Researcher: The target is a Trm112 family protein from a Nitrososphaerota archaeon: MRRSMLDILACPIDKYYPLELFEIDTTEDTTINETVIKEGVLFCTQCSRFYPITEEIPVMLPDELREKEKDIEFLQKWQEKIPNKITKNGNPWHL

The starting nanobody is: EVQLVESGGGLVQPGGSLRLSCAASGSLSSFSIEAWYRQAPGKGRELVAGILNGVIPRYADSVKGRFTISRDNAKNTLYLQMNSLRPEDTAVYYCAFINLGARRRSDFEYWGQGTLVTVSS

Backbone model:
């Protein structure tokens, strides 16, 4: 996900803007001089939903299209870099 | 798969106006971002304006009140109306389509080749 996309994104559930971004692993696109988020978390402060960024793609899906086991594995993998408000209290599920 | 073709760039005097067009071919998801970016010589590419899900327009602070993003659903075309142009608006302008429903990186984002806008006295 390009860092500039944060300026457009809203929560897909409650439409809240802006989202919070927690960068875990980044790379540079030197052709256009922009940071790309390889791994990270988008977070809605209104509904406490989190949306993983994996392999540069944000998982901005409704709850029924989310995969609980993959989301839990993601939180476990990165829990040292993800705030407790997400890992302990995030929606639709947490650790 | 989506292909994007920009048009409407050119040379304009300060205070002038241009309208950029981005014609899209292929199926566009209703869960998407459609955006205009620009890149000035020697600078990074910056977001100018975007529409989330065809409804919610957002603008960079530098263009608020001067630029208007819109789309024509029937023609599958994204527009950028640029008014009160300044020399600092000189850049190559790119349209982008970001498929927020993508499961693969290759389906996530699509870019046009860009159209040059030059604002000079």
């Amino acid at each position: 996900m390009r860092r500039s996309m944060l300026d457009i994104l809203a929560c897909p559930i409650d439409k809240y803007y802006p989202l919070e971004l927690f960068e875990i692993d980044t790379t540079e696109d030197t052709t256009i001089n922009e940071t790309v988020i390889k791994e990270g978390v988008l977070f809605c402060t209104q509904c406490s939903r989190f949306y993983p960024i994996t392999e540069e793609i944000p998982v901005m899906l409704p709850d029924e299209l989310r995969e609980k086991e993959k989301d839990i594995e993601f939180l476990q993998k990165w829990q040292e870099k993800i705030p407790n408000k997400i890992t302990k209290n995030g929606n639709p599920w947490h650790l | 798969e989506v292909q994007l073709v920009e048009s409407g760039g050119g040379l304009v005097q300060p205070g002038g106006s241009l309208r950029l067009s981005c014609a899209a071919s292929g199926s566009l998801s209703s869960f998407s971002i459609e955006a205009w970016y620009r890149q000035a010589p020697g600078k990074g590419r910056e977001l100018v304006a975007g529409i989330l899900n065809g409804v919610i327009p957002r603008y960079a602070d530098s263009v608020k009140g001067r630029f208007t993003i819109s789309r024509d659903n029937a023609k599958n075309t994204l527009y950028l109306q640029m008014n009160s142009l300044r020399p600092e608006d000189t850049a190559v302008y790119y349209c982008a389509f970001i498929n927020l429903g993508a499961r693969r990186r290759s389906d996530f984002e699509y870019w046009g080749q860009g159209t040059l806008v030059t604002v000079s006295s």

How does it sit?

Modeller: All structures and outcomes here are computed, and none is measured. Numbering runs sequentially along each chain, without an antibody scheme. The nanobody's I33, L47 and I98 cover a hydrophobic patch formed by target M5, I8 and L9. Its framework Y37 hydrogen-bonds to target S4, and R45 pairs backbones with target I32. In CDR3, R105 and E109 form salt bridges with target E56 and R2, respectively.

Researcher: The first round changes the nanobody's A to G at position 35, I to A at 98 and R to T at 105. A35 grazes target I8, I98 rests on M5, and R105 meets E56 and I57, near the like-charged R2.

Modeller: The design underperforms badly in silico. No reliable pose emerges, perhaps because all three side chains shrink.

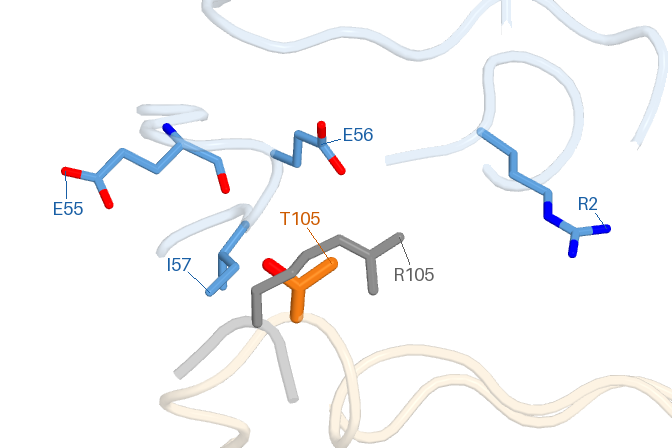
R to T at position 105 beside target R2, E56 and I57, with the old side chain gray, the new one orange and target residues blue. In every panel, a dashed line is a polar contact in that particular model; some don't hold up in repeat predictions, and the text doesn't count them.

Researcher: What about L to I at position 28, G to L at 101 and R to P at 105? Only R105 has steady contacts.

Modeller: That is expected to be a much weaker binder. P105 keeps target I57 but cannot form a salt bridge, and L101 only brushes L61. The framework hydrogen bonds also disappear.

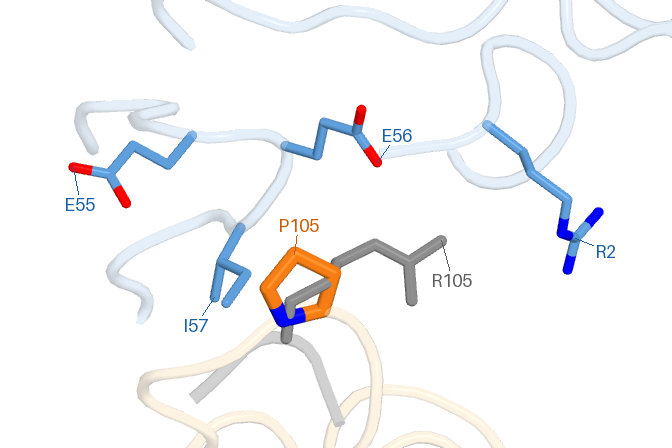
R to P at position 105, with target R2, E56 and I57.

Researcher: And R to P at position 105 with L to F at 52 and E to D at 109? L52 lies against target A10, and E109 pairs with R2.

Modeller: It falls far below the baseline in silico. F52 and D109 keep those partners, so suspicion falls on the proline, which again gives up target E56.

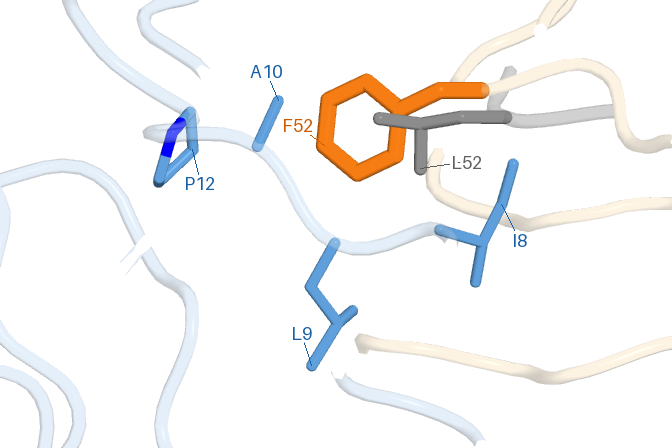
L to F at position 52, with target I8, L9, A10 and P12.

Researcher: Next come R to E at position 58, R to Q at 105 and F to E at 108. R58 touches target I8 and Y17, while F108 covers M5, I57 and P58.

Modeller: A far weaker binder is expected. The pose changes, E58 and Q105 find no steady partner, and E108 pairs with target K15. Added negative charge may sit poorly near target E56.

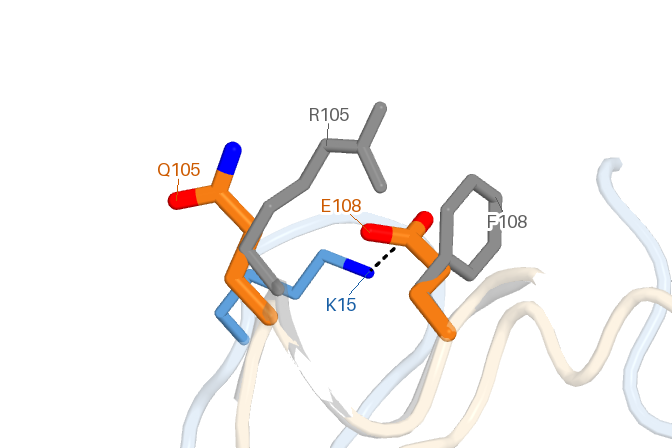
F to E at position 108 and R to Q at 105, with target K15 and the old binder overlaid on the new pose.

Researcher: Suppose we combine L to F at position 52, G to L at 101 and E to D at 109, where the old contacts are target A10 and R2?

Modeller: It underperforms in silico, though less severely. F52 adds target P12, but the shorter D109 hardly reaches R2. Keeping R105 may limit the damage.

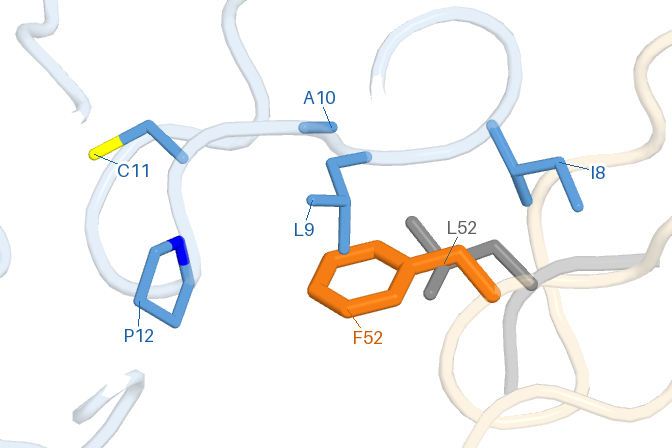
L to F at position 52, with target residues I8 through P12.

Researcher: How about I to F at position 33, R to W at 58 and F to W at 108? The old residues cover target M5, I8 and L9, among others.

Modeller: This is expected to be a much weaker binder, with no dependable pose. Three bulkier side chains may overcrowd the patch.

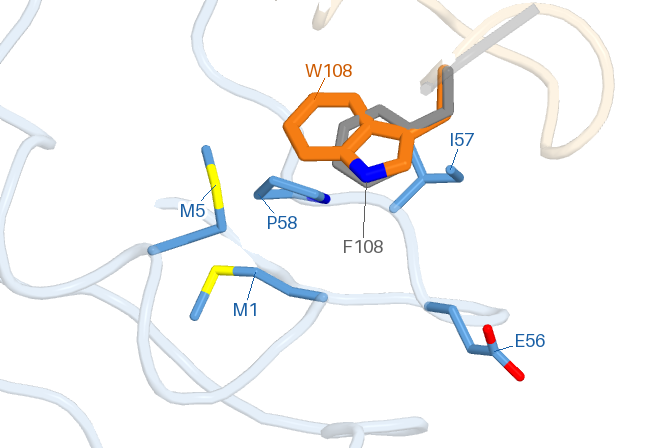
F to W at position 108, with target M5, E56, I57 and P58.

Researcher: This round has one replacement, I to L at position 98, against target M5.

Modeller: It underperforms by a wide margin in silico. L98 still touches M5, but the nanobody's L100 loses target L9. Altered branching might shift CDR3, though the contacts hardly explain so large a drop.

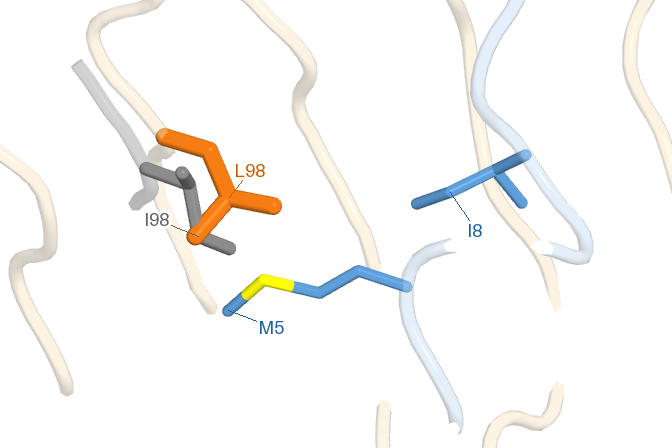
I to L at position 98, with target M5 and I8.

Researcher: Then A to K at position 35, I to T at 98 and R to H at 103? I98 rests on target M5, while A35 and R103 skim I8 and I57, respectively.

Modeller: Expect a far weaker binder. The pose is unresolved, possibly because charged and polar groups now face a hydrophobic surface.

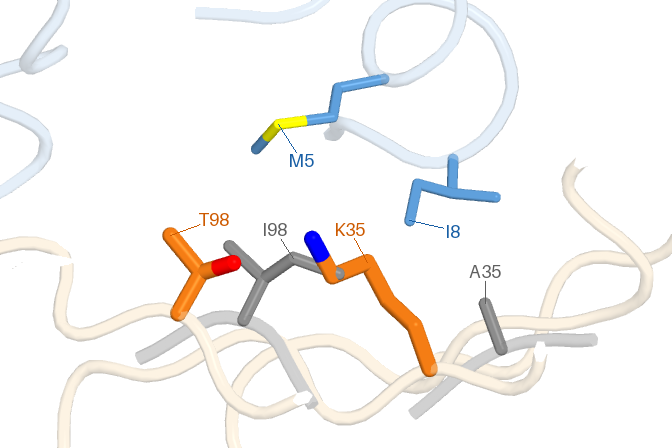
A to K at position 35 and I to T at 98, with target M5 and I8.

Researcher: What of I to R at position 56, a CDR2 residue without steady contacts?

Modeller: It outperforms in silico and becomes the baseline. R56 has no steady partner either, although the nanobody's I33 gains target M5. Any benefit seems indirect.

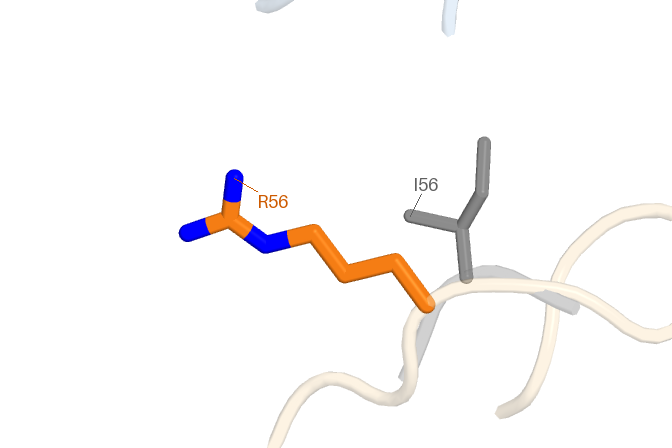
I to R at position 56, with no target residue near enough to draw.

Researcher: With R56 in place, what about L to E at position 100, which leans on target L9?

Modeller: The prediction is a much weaker binder. E100 touches target L9 and M60, but the framework hydrogen bonds to S4 and I32 are lost. Burying a carboxylate among hydrophobic residues is probably costly.

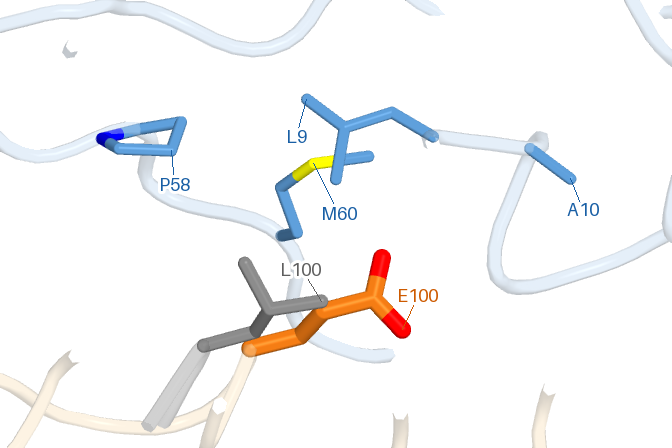
L to E at position 100, with target L9, A10, P58 and M60.

Researcher: Now F to Y at position 31, L to M at 52 and A to P at 102. In this baseline, F31 grazes target M60 and L61, L52 covers L9 and A10, and A102 skims I57.

Modeller: This is expected to be a stronger binder, and all three carry forward. Y31 settles on target L61 and P62, M52 adds P12, and P102 meets I57. The nanobody's L100 gains a backbone hydrogen bond with target M60. Proline may steady the loop, but no replacement can be credited alone.

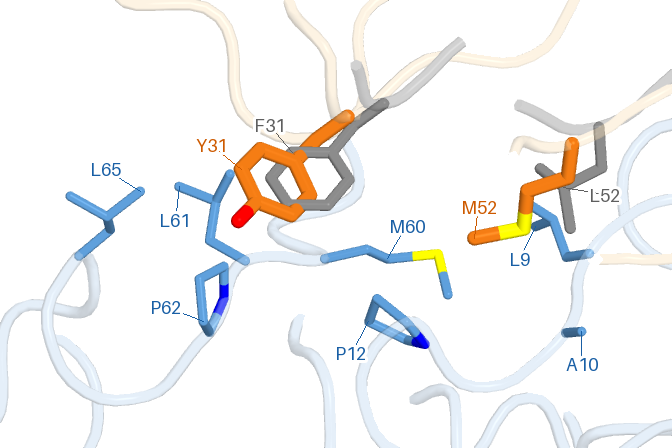
L to M at position 52 and F to Y at 31, with target A10, P12, L61 and P62.

Researcher: And I to W at position 33, I to F at 51 and R to H at 105? I33 spans target M5, I8 and L9, I51 brushes I8, and R105 engages E55, E56 and I57.

Modeller: In silico it underperforms heavily. W33 retains only target I8, H105 only I57, and F51 nothing steady. The framework hydrogen bonds go too, suggesting that the rings push the partners apart.

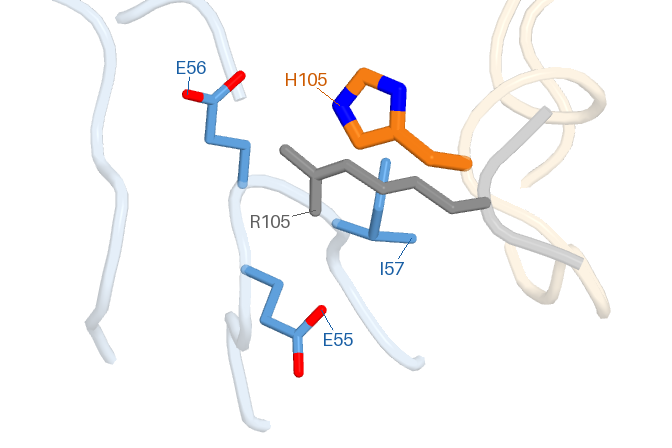
R to H at position 105, with target E55, E56 and I57.

Researcher: What about A to F at position 35, N to W at 53 and R to V at 105? A35 and N53 lightly touch target I8 and K15, respectively.

Modeller: A far weaker binder is predicted. F35 reaches target I8, apparently at the expense of the nanobody's I33, which loses it. W53 finds target P12, but V105 has no salt bridge.

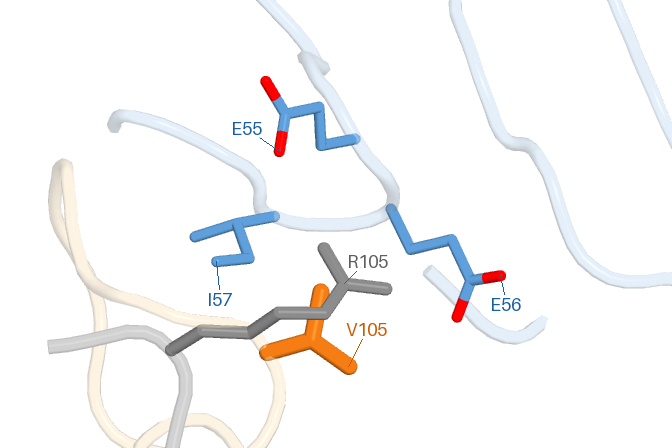
R to V at position 105, with target E55, E56 and I57.

Researcher: Take M to F at position 52, G to L at 101 and R to P at 105. M52 covers target L9, A10 and P12, and G101 skirts P58 and L61.

Modeller: It underperforms the baseline in silico. F52 trades target P12 for I8, and L101 takes up L61, which the nanobody's Y31 loses. Giving up the salt bridge at 105 may contribute.

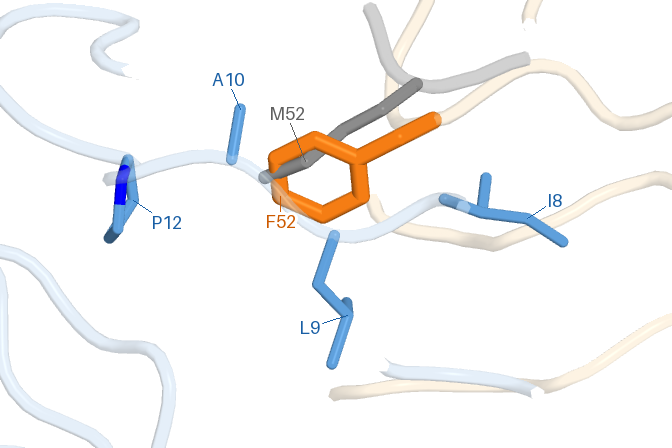
M to F at position 52, with target I8, L9, A10 and P12.

Researcher: Consider L to M at position 100, F to I at 108 and E to Y at 109. L100 holds target L9 and M60, F108 touches I57 and P58, and E109 pairs with R2.

Modeller: That is expected to be a much weaker binder. I108 keeps its neighbours, but M100 loses target L9 and the backbone bond to M60. Y109 bonds to R2's backbone, probably a poor substitute for a salt bridge.

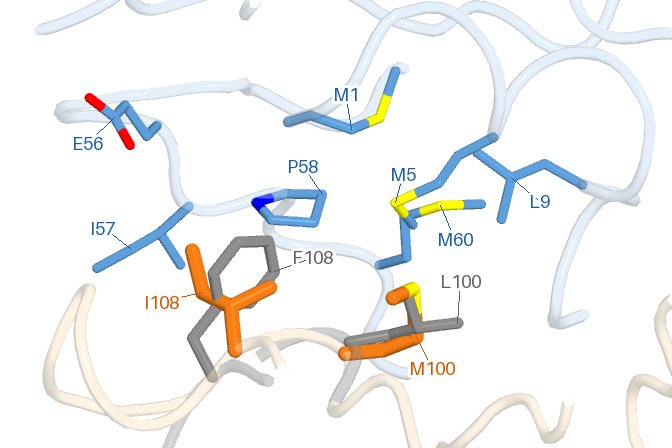
L to M at position 100 and F to I at 108, with target L9, I57, P58 and M60.

Researcher: How about I to F at position 98, S to K at 106 and F to K at 108? I98 sits on target M5, F108 on I57 and P58, and S106 is free.

Modeller: The combination outperforms in silico, making it the new baseline. F98 spans target R2 and M5, K108 forms a salt bridge with E56 while lying along I57, and K106 stays free. The ring's reach and the charge pairing may both help, but neither is isolated.

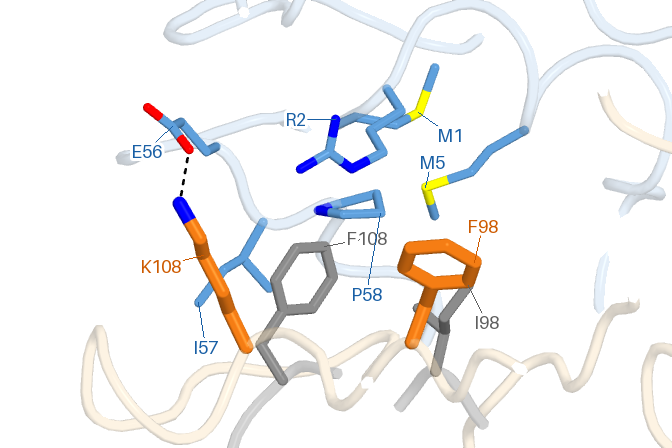
F to K at position 108 and I to F at 98, with target R2, M5, E56 and I57.

Researcher: Next is G to H at position 50, which just brushes target I8.

Modeller: It underperforms sharply in silico. H50 presses on I8 and bonds to its backbone, but the nanobody's Y37 loses target S4 and I33 loses M5. There seems to be little room here.

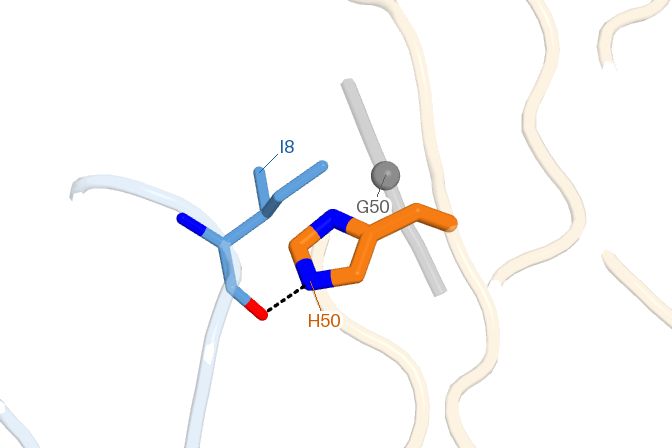
G to H at position 50, with target I8.

Researcher: And V to E at position 55, which rests on target A10?

Modeller: It performs about the same in silico, so the baseline stays. The nanobody's E55 swaps that packing for a salt bridge with target K15, perhaps an even trade.

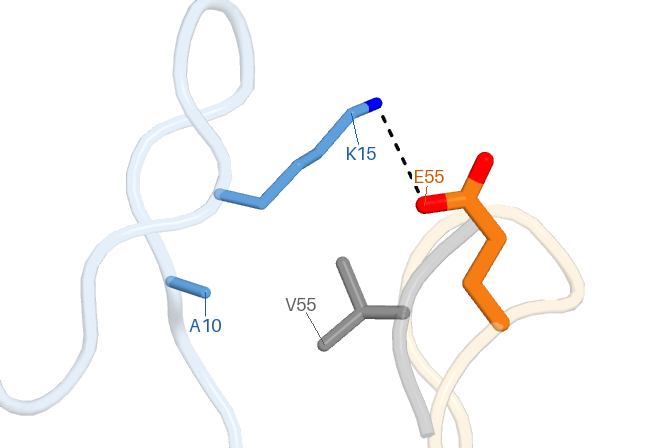
V to E at position 55, with target A10 and K15.

Researcher: Which design is best overall?

Modeller: The one carrying Y31, M52, R56, F98, P102, K106 and K108: EVQLVESGGGLVQPGGSLRLSCAASGSLSSYSIEAWYRQAPGKGRELVAGIMNGVRPRYADSVKGRFTISRDNAKNTLYLQMNSLRPEDTAVYYCAFFNLGPRRRKDKEYWGQGTLVTVSS

It is expected to be a far stronger binder than the start, and its interface is confidently predicted.

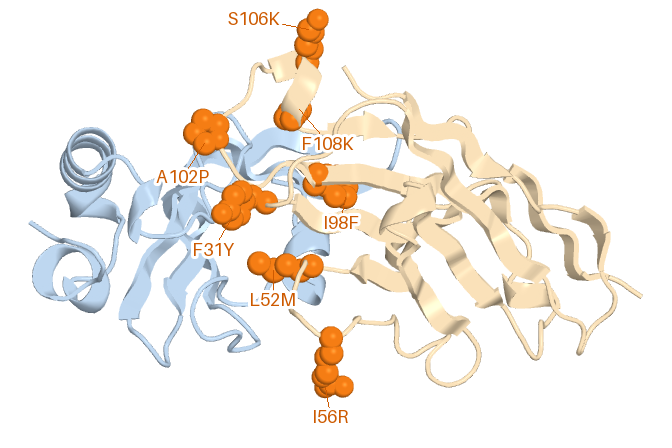
The final complex, with the target pale blue, the binder pale orange and side chains that differ from the start as orange spheres.

Researcher: So what does this target want?

Modeller: The predictions favor hydrophobic cover for target M5, I8, L9 and A10, from the nanobody's I33, L47, M52, F98 and L100, with Y31 on target L61 and P62. They favor keeping the hydrogen bonds from Y37, R45 and L100 to target S4, I32 and M60. Charges should complement each other, with K108 facing target E56 and E109 facing target R2. R105 seems worth keeping: every design replacing it fares worse, though other changes always accompany that and it has no steady contact in the final model. The predictions argue against an acid at 100, leucine at 98, histidine at 50 and, less certainly, extra bulk at 33 or 35.